The target is holo-[acyl-carrier-protein] synthase from Pseudomonadota.

Target sequence: MPETSAAQIRVGIDLVQISRIAESIERFGARFLRRVYTDGEIDYACSAPTSEGERLAARFAAKEATKKALGLDGVGWRDIEVQRNASGACHLVLYGAARAAAGAARLALSMSHDGNQATAVVIAYE

Starting minibinder: SKIREKFIKQIKFILKLPGDDNVSLLLINLSFEIEDIGKVELFAPYLKKIEKYYKIIKKYGSSDDPKHQAIVKKMKKKIAKEVKKVLKMLEAQ

Folding the sequences together gives this model.
Amino acid sequence: MPETSAAQIRVGIDLVQISRIAESIERFGARFLRRVYTDGEIDYACSAPTSEGERLAARFAAKEATKKALGLDGVGWRDIEVQRNASGACHLVLYGAARAAAGAARLALSMSHDGNQATAVVIAYE
Amino acid sequence: SKIREKFIKQIKFILKLPGDDNVSLLLINLSFEIEDIGKVELFAPYLKKIEKYYKIIKKYGSSDDPKHQAIVKKMKKKIAKEVKKVLKMLEAQ
């Protein structure tokens, strides 16, 4: 019998209150935005002012869900980026230590929001 | 102060939730306050403890095992205690 590698599936989920993100932005402004988000994420979120809070909270949840799925400690928030492809669908791009920690794993992302809550689910699989 | 009141409200909220939301956001917000006073080394031991307890919460937070749930509850209480120490130290600055 030839040896087979076992597939491993890891899951992370996070829920973020949109108002909590808004409070941090009110208190710390651009310092908060630049600590947590890439320029691309900020540009996208701010392009629709009425959706800015929802977009930023969902991306915060996506970063948290990624950290949970991969078991990451001490990874910079900007090392986990939500990008949009040409169709507008979202996916994760990892940099630095987050990229290294993911290894060969692929990541699937789903985000949603309703009311004052945003959520993200990340599946890491090989 | 108004800053202390806001963090205390956040701590009370975190303690009542079954999940781990807001601990990362709390840490980010505390780091800005600490950076503003320029005394990061003074606060680092407390932040390390908070991060350690949060790592345990993340590890066991989705478990329905009563032993794991008890550990998570204990870690949330430890986080609240350390945050209160940090807030008291910040007020003294």

All structures and changes in binding described here are computed predictions, not measurements.

## Round 1: N22E

Binder N22 sits in a loop and has no steady contact with the target. Mutating it to glutamate gives a large predicted loss. E22 does form a salt bridge with target R20, but the pose shifts: binder D20 loses its salt bridge to target K68, and binder I28 comes off target F60. The new contacts, including some around target K67 and G74, apparently cannot make up for the displacement.

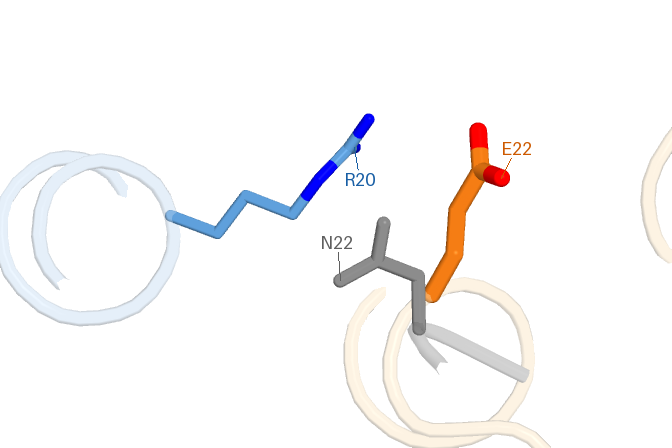
N22E beside target R20, with the old side chain gray, the new one orange and the target blue. The close-ups each come from a single predicted structure, whose polar contacts are dashed; the discussion ignores those that don't recur across predictions.

## Round 2: E33S and K55N

Binder E33, on helix 2, pairs with target R27 and rests against F28, while K55, on helix 3, forms a salt bridge with target D73. The double mutant ranks lower than the parent. S33 makes no lasting contact, and N55 still touches D73 but has no charge to offer it. Lost packing or lost charge pairing could be responsible, and this round cannot separate the two sites.

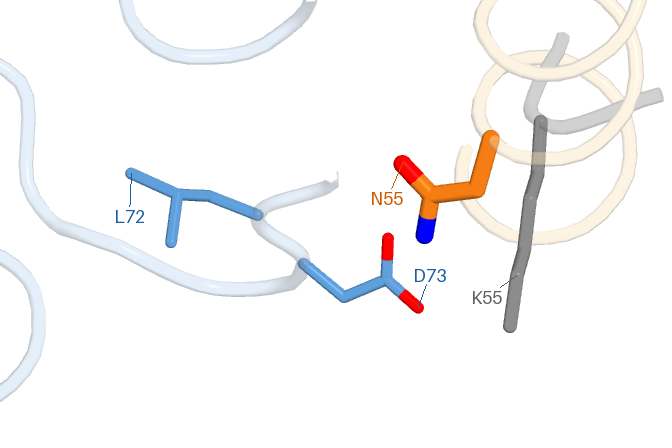
K55N with target L72 and D73.

## Round 3: I3D and I28N

Binder I3 only grazes target R27, whereas I28, on helix 2, nestles against target F32, F60 and W77. The predicted effect is negative. D3 remains marginal. N28 hydrogen-bonds to target R35 and keeps W77 but leaves both phenylalanines, and binder S24 stops packing on W77. A polar amide in an aromatic patch is the likelier culprit, though it is not tested alone.

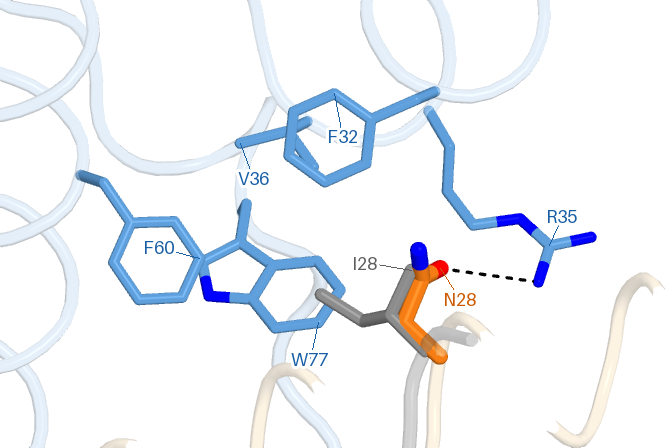
I28N among target F32, R35, V36, F60 and W77.

## Round 4: D20N

In the binder's loop, D20 forms a salt bridge with target K68 but also lies near the like-charged target D14. The neutral replacement ranks lower. N20 holds no steady contact, which suggests that in this pose the attraction to K68 is worth more than relief from D14.

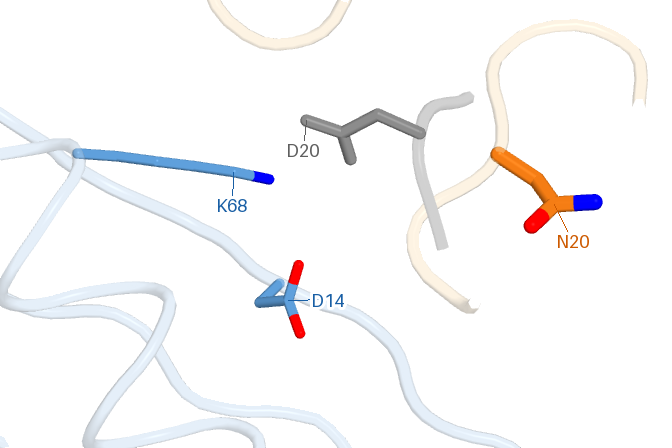
D20N with target D14 and K68.

## Round 5: E41P

Binder E41, on helix 3, does not engage the target. With proline there, the prediction is essentially unchanged. P41 makes no contact either, and the starting design remains the parent.

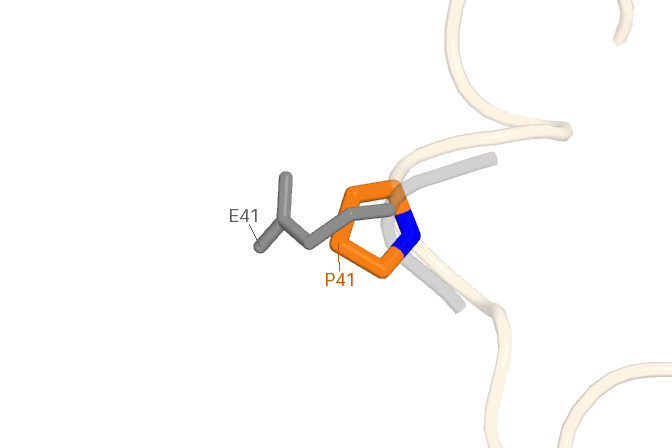
E41P, with no target residue close enough to draw.

## Round 6: L25K

Binder L25, on helix 2, fits against target R20, I21, F32 and F60. Lysine brings a large predicted loss, and the complex can no longer be modelled with confidence. The probable reason is that a positive charge is costly to bury among hydrophobic side chains, especially next to an arginine.

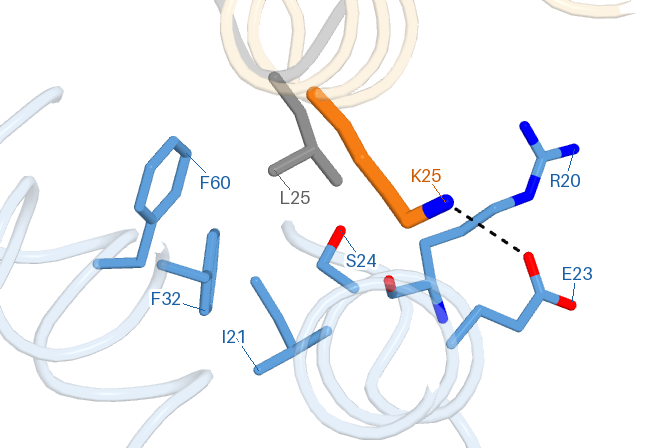
L25K with target R20, I21, E23, S24, F32 and F60.

## Round 7: F7D

On helix 1 of the binder, F7 lies against target R27. The aspartate variant ranks below the parent. Although its charge complements arginine, D7 finds no stable partner. It is probably too short to replace a ring that can lie along the arginine side chain.

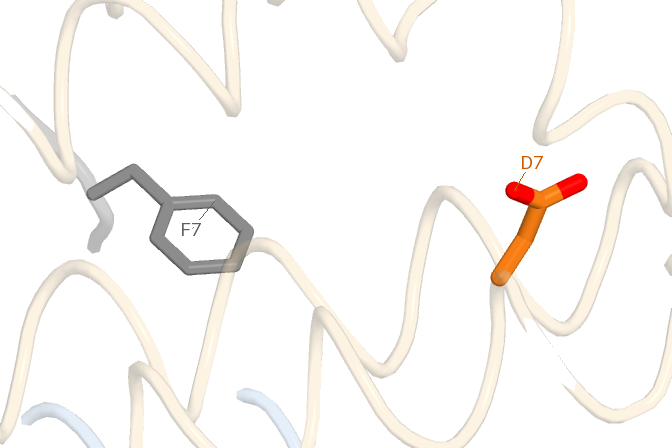
F7D, with the old binder laid onto the new pose and no target residue near enough to show.

## Round 8: K6R and L25M

Binder K6 has no regular partner, and L25 occupies the patch formed by target R20, I21, F32 and F60. Together these conservative mutations give a predicted loss. R6 brings its positive charge near target R27, while M25 keeps the hydrophobic contacts but lets go of R20. Repulsion, a poorer fit or both could explain the result.

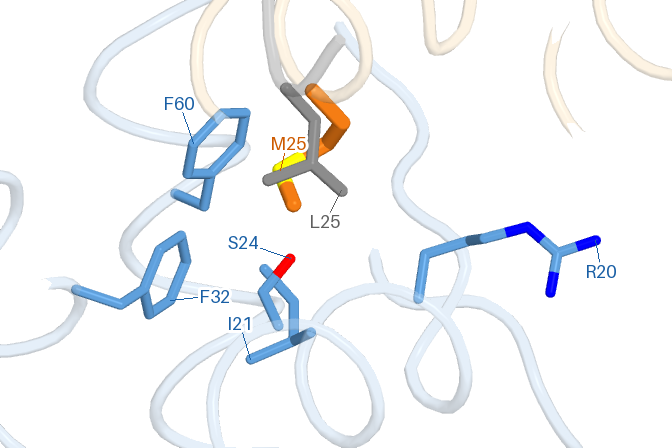
L25M with target R20, I21, S24, F32 and F60.

## Round 9: F32E

The binder's F32, on helix 2, packs against the target's F28, R31, F32 and R35. With glutamate the design ranks far lower, and no reliable pose emerges. Nearby arginines might seem to invite an acid, but this position likely needs a nonpolar group to cover the aromatic rings and the arginines' hydrocarbon stems.

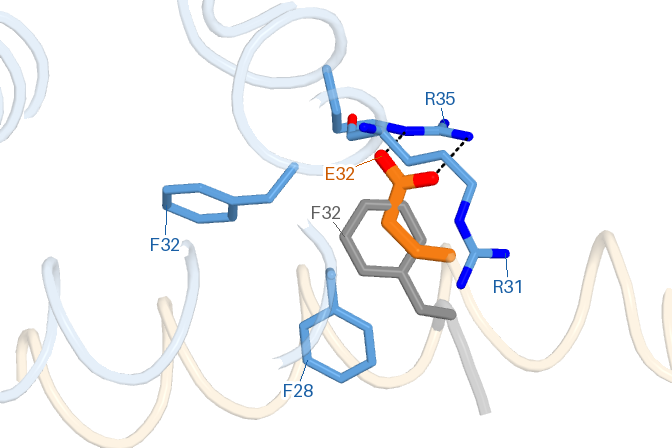
Binder F32E with target F28, R31, F32 and R35.

## Round 10: F32L and I56E

The same binder F32, wedged among target F28, R31, F32 and R35, is mutated along with I56, a helix 3 residue with no steady target contact. The predicted effect is positive, and this design becomes the parent.

L32 packs on target F28, R31 and F32 and adds a backbone hydrogen bond to R31, while E56 stays out of the interface. Binder I28 now reaches target V36, F7 reaches target F28, and N22 hydrogen-bonds to target D14. Binder D20 leaves both D14 and K68. A smaller hydrophobic side chain may let helix 2 settle more snugly, though a contribution from I56E cannot be excluded.

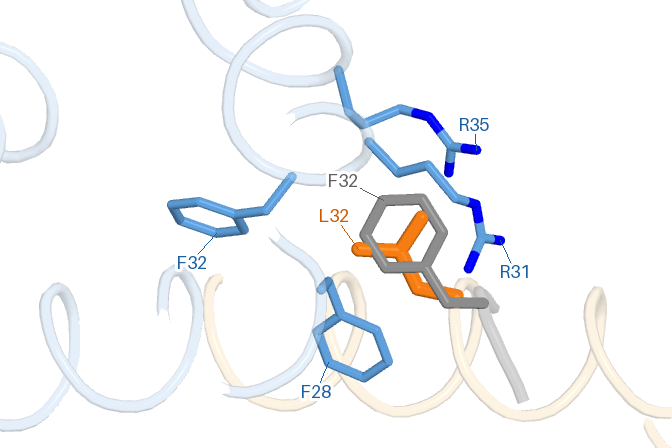
Binder F32L with target F28, R31, F32 and R35.

## Round 11: I11S

Binder I11 is on helix 1 and makes no sustained contact with the target. Serine produces a large predicted loss. S11 is also out of contact, yet other interactions disappear: binder I14 with target R20, N22 with target D14, and K55 with target D73. Binder D21 also ends up near the like-charged D14. The isoleucine may support the binder's own fold, keeping these residues in position.

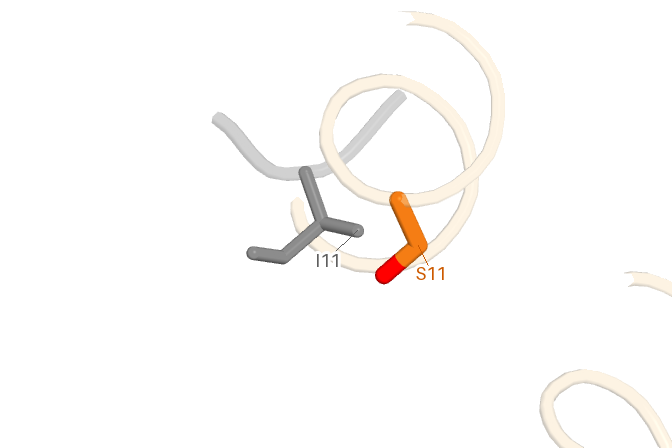
I11S, with no target residue within drawing range.

## Round 12: P18L and E33Y

Binder P18, on helix 1, has no steady partner, and E33 has its salt bridge to target R27 and its contact with F28. The pair ranks higher, and both mutations are carried forward.

Y33 gives up the salt bridge but packs on F28, and L18 stays clear of the target. Helix 1 changes its contacts: binder Q10 meets target F28 and F13 meets target E23 and R27, while I3 and F7 disengage. Tyrosine may suit F28, which the serine of round 2 failed to hold, and removing proline may relax helix 1. Neither explanation is tested separately.

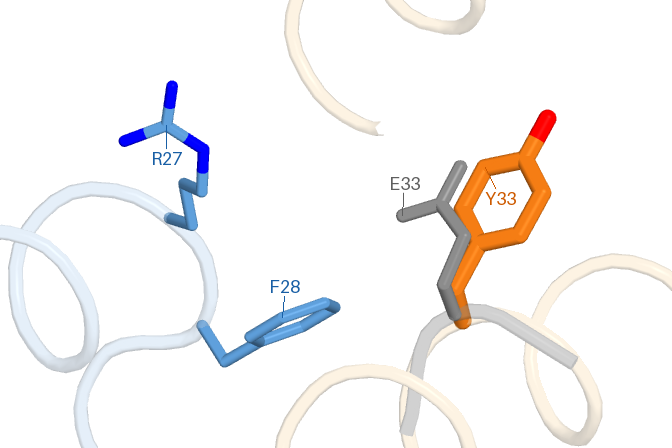
E33Y with target R27 and F28.

## Round 13: E41P

Binder E41 still has no steady target contact when proline is tried on the current parent. The result is a predicted gain, so P41 is kept. The proline itself remains off the interface. Binder F13 adds packing on target S24, while L17 loses its packing on target R20 and K55 leaves target D73. These contacts do not clearly explain the gain. Since the same mutation was neutral in round 5, its effect seems to depend on the surrounding sequence.

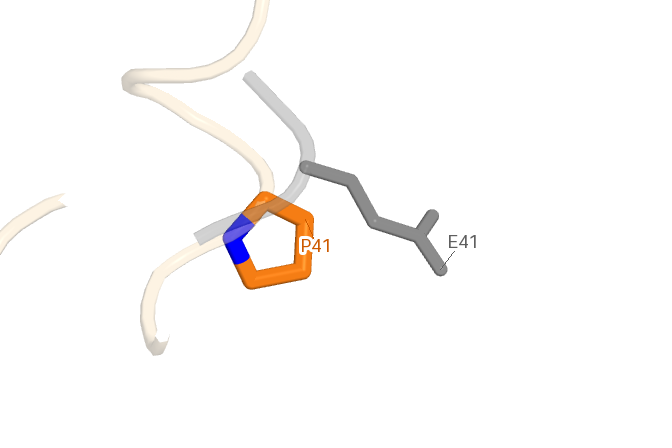
E41P, with the old binder laid onto the new pose and no target residue close enough to appear.

## Round 14: L17D and D36I

Binder L17 just brushes target R20, and D36, on helix 2, forms a salt bridge with target R31. The predicted effect is strongly negative. Both new residues find partners: D17 pairs with target R20 and R27, and I36 packs on target F28 and R31. However, binder K9 loses its hold on R27, Q10 leaves F28, and K39 sits near the like-charged R31. Disturbing helix 1 and removing an acid beside R31 plausibly outweigh the new contacts.

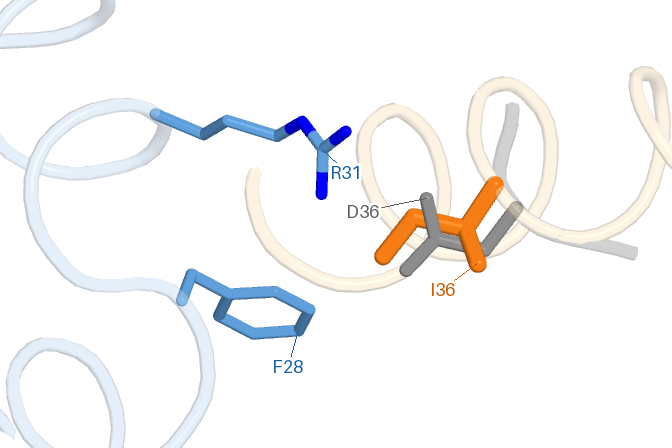
D36I with target F28 and R31.

## Round 15: Y33W and E35D

Binder Y33 rests on target F28, and E35 forms salt bridges with target R31 and R35. The variant ranks about level with the parent and is not adopted. W33 still packs on F28, but the shorter D35 barely reaches R31, and binder K9 loses its backbone hydrogen bond to target R27. Either these changes matter little or the larger ring offsets the losses.

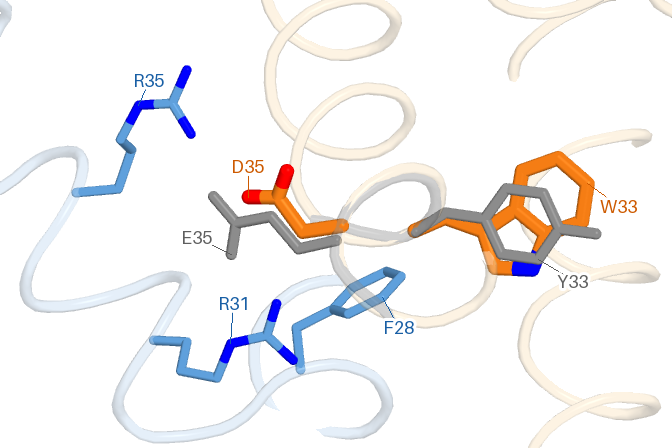
E35D and Y33W with target F28, R31 and R35.

## Round 16: K16R

On helix 1, binder K16 pairs with target E23 and packs against target R20 despite their like charges. Arginine makes no appreciable predicted difference, so lysine stays. R16 preserves the E23 salt bridge but lies near both R20 and R27, probably leaving a similar balance of attraction and repulsion.

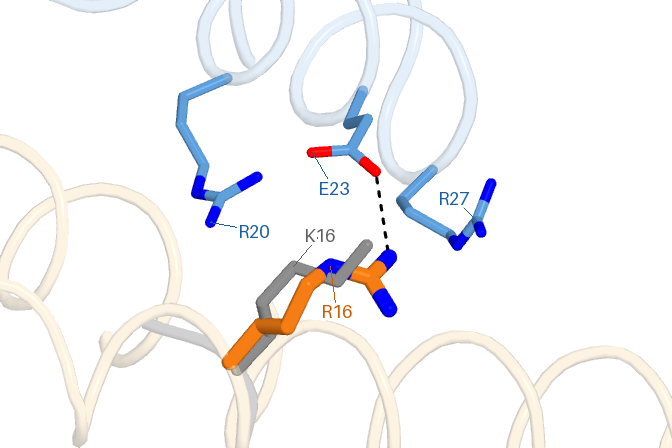
K16R with target R20, E23 and R27.

## Round 17: I28K and S62Y

Binder I28 is tucked against target F32, V36, F60 and W77, while the loop residue S62 hardly contacts target D73. This combination ranks far lower, with no trustworthy pose. Burying lysine in the aromatic patch is the likely cause, consistent with the asparagine in round 3, although both substitutions came with a second mutation.

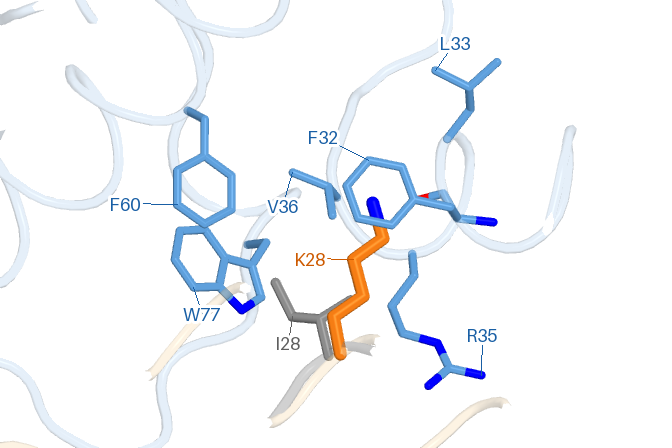
I28K laid onto the earlier design's pose, with target F32, L33, R35, V36, F60 and W77.

## What the predictions favor

The best design comes from round 13 and carries P18L, F32L, E33Y, E41P and I56E. It ranks far higher than the start and has a confidently predicted interface.

Final sequence: SKIREKFIKQIKFILKLLGDDNVSLLLINLSLYIEDIGKVPLFAPYLKKIEKYYKEIKKYGSSDDPKHQAIVKKMKKKIAKEVKKVLKMLEAQ

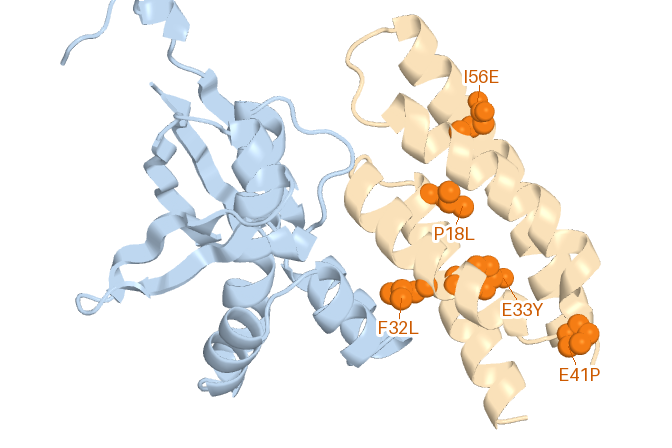
The final complex, with the target pale blue, the binder pale orange and the mutated side chains as orange spheres.

Binder helix 2 carries the core of the interface. The predictions favor leucine at 25 against target I21, F32 and F60, isoleucine at 28 against target F32, V36, F60 and W77, and leucine at 32 against target F28, R31 and F32. An aromatic residue at 33 appears to suit target F28.

Polar residues border that core. Binder S24, N29 and S31 hydrogen-bond to target E64, S24 and R35, respectively. The acids at binder 35 and 36 meet target R31, with E35 also reaching R35, though neither is tested alone. From helix 1, K9, Q10 and F13 cover the stretch around target R27 and F28, and a basic residue at 16 pairs with target E23. Binder D20 ends up paired with target R20.

Above all, the predictions argue against charged or polar side chains at binder 25, 28 and 32. They also favor keeping the hydrophobic I11, even though it lies off the interface, and avoiding new salt bridges to the target's arginines when these come at the cost of existing packing.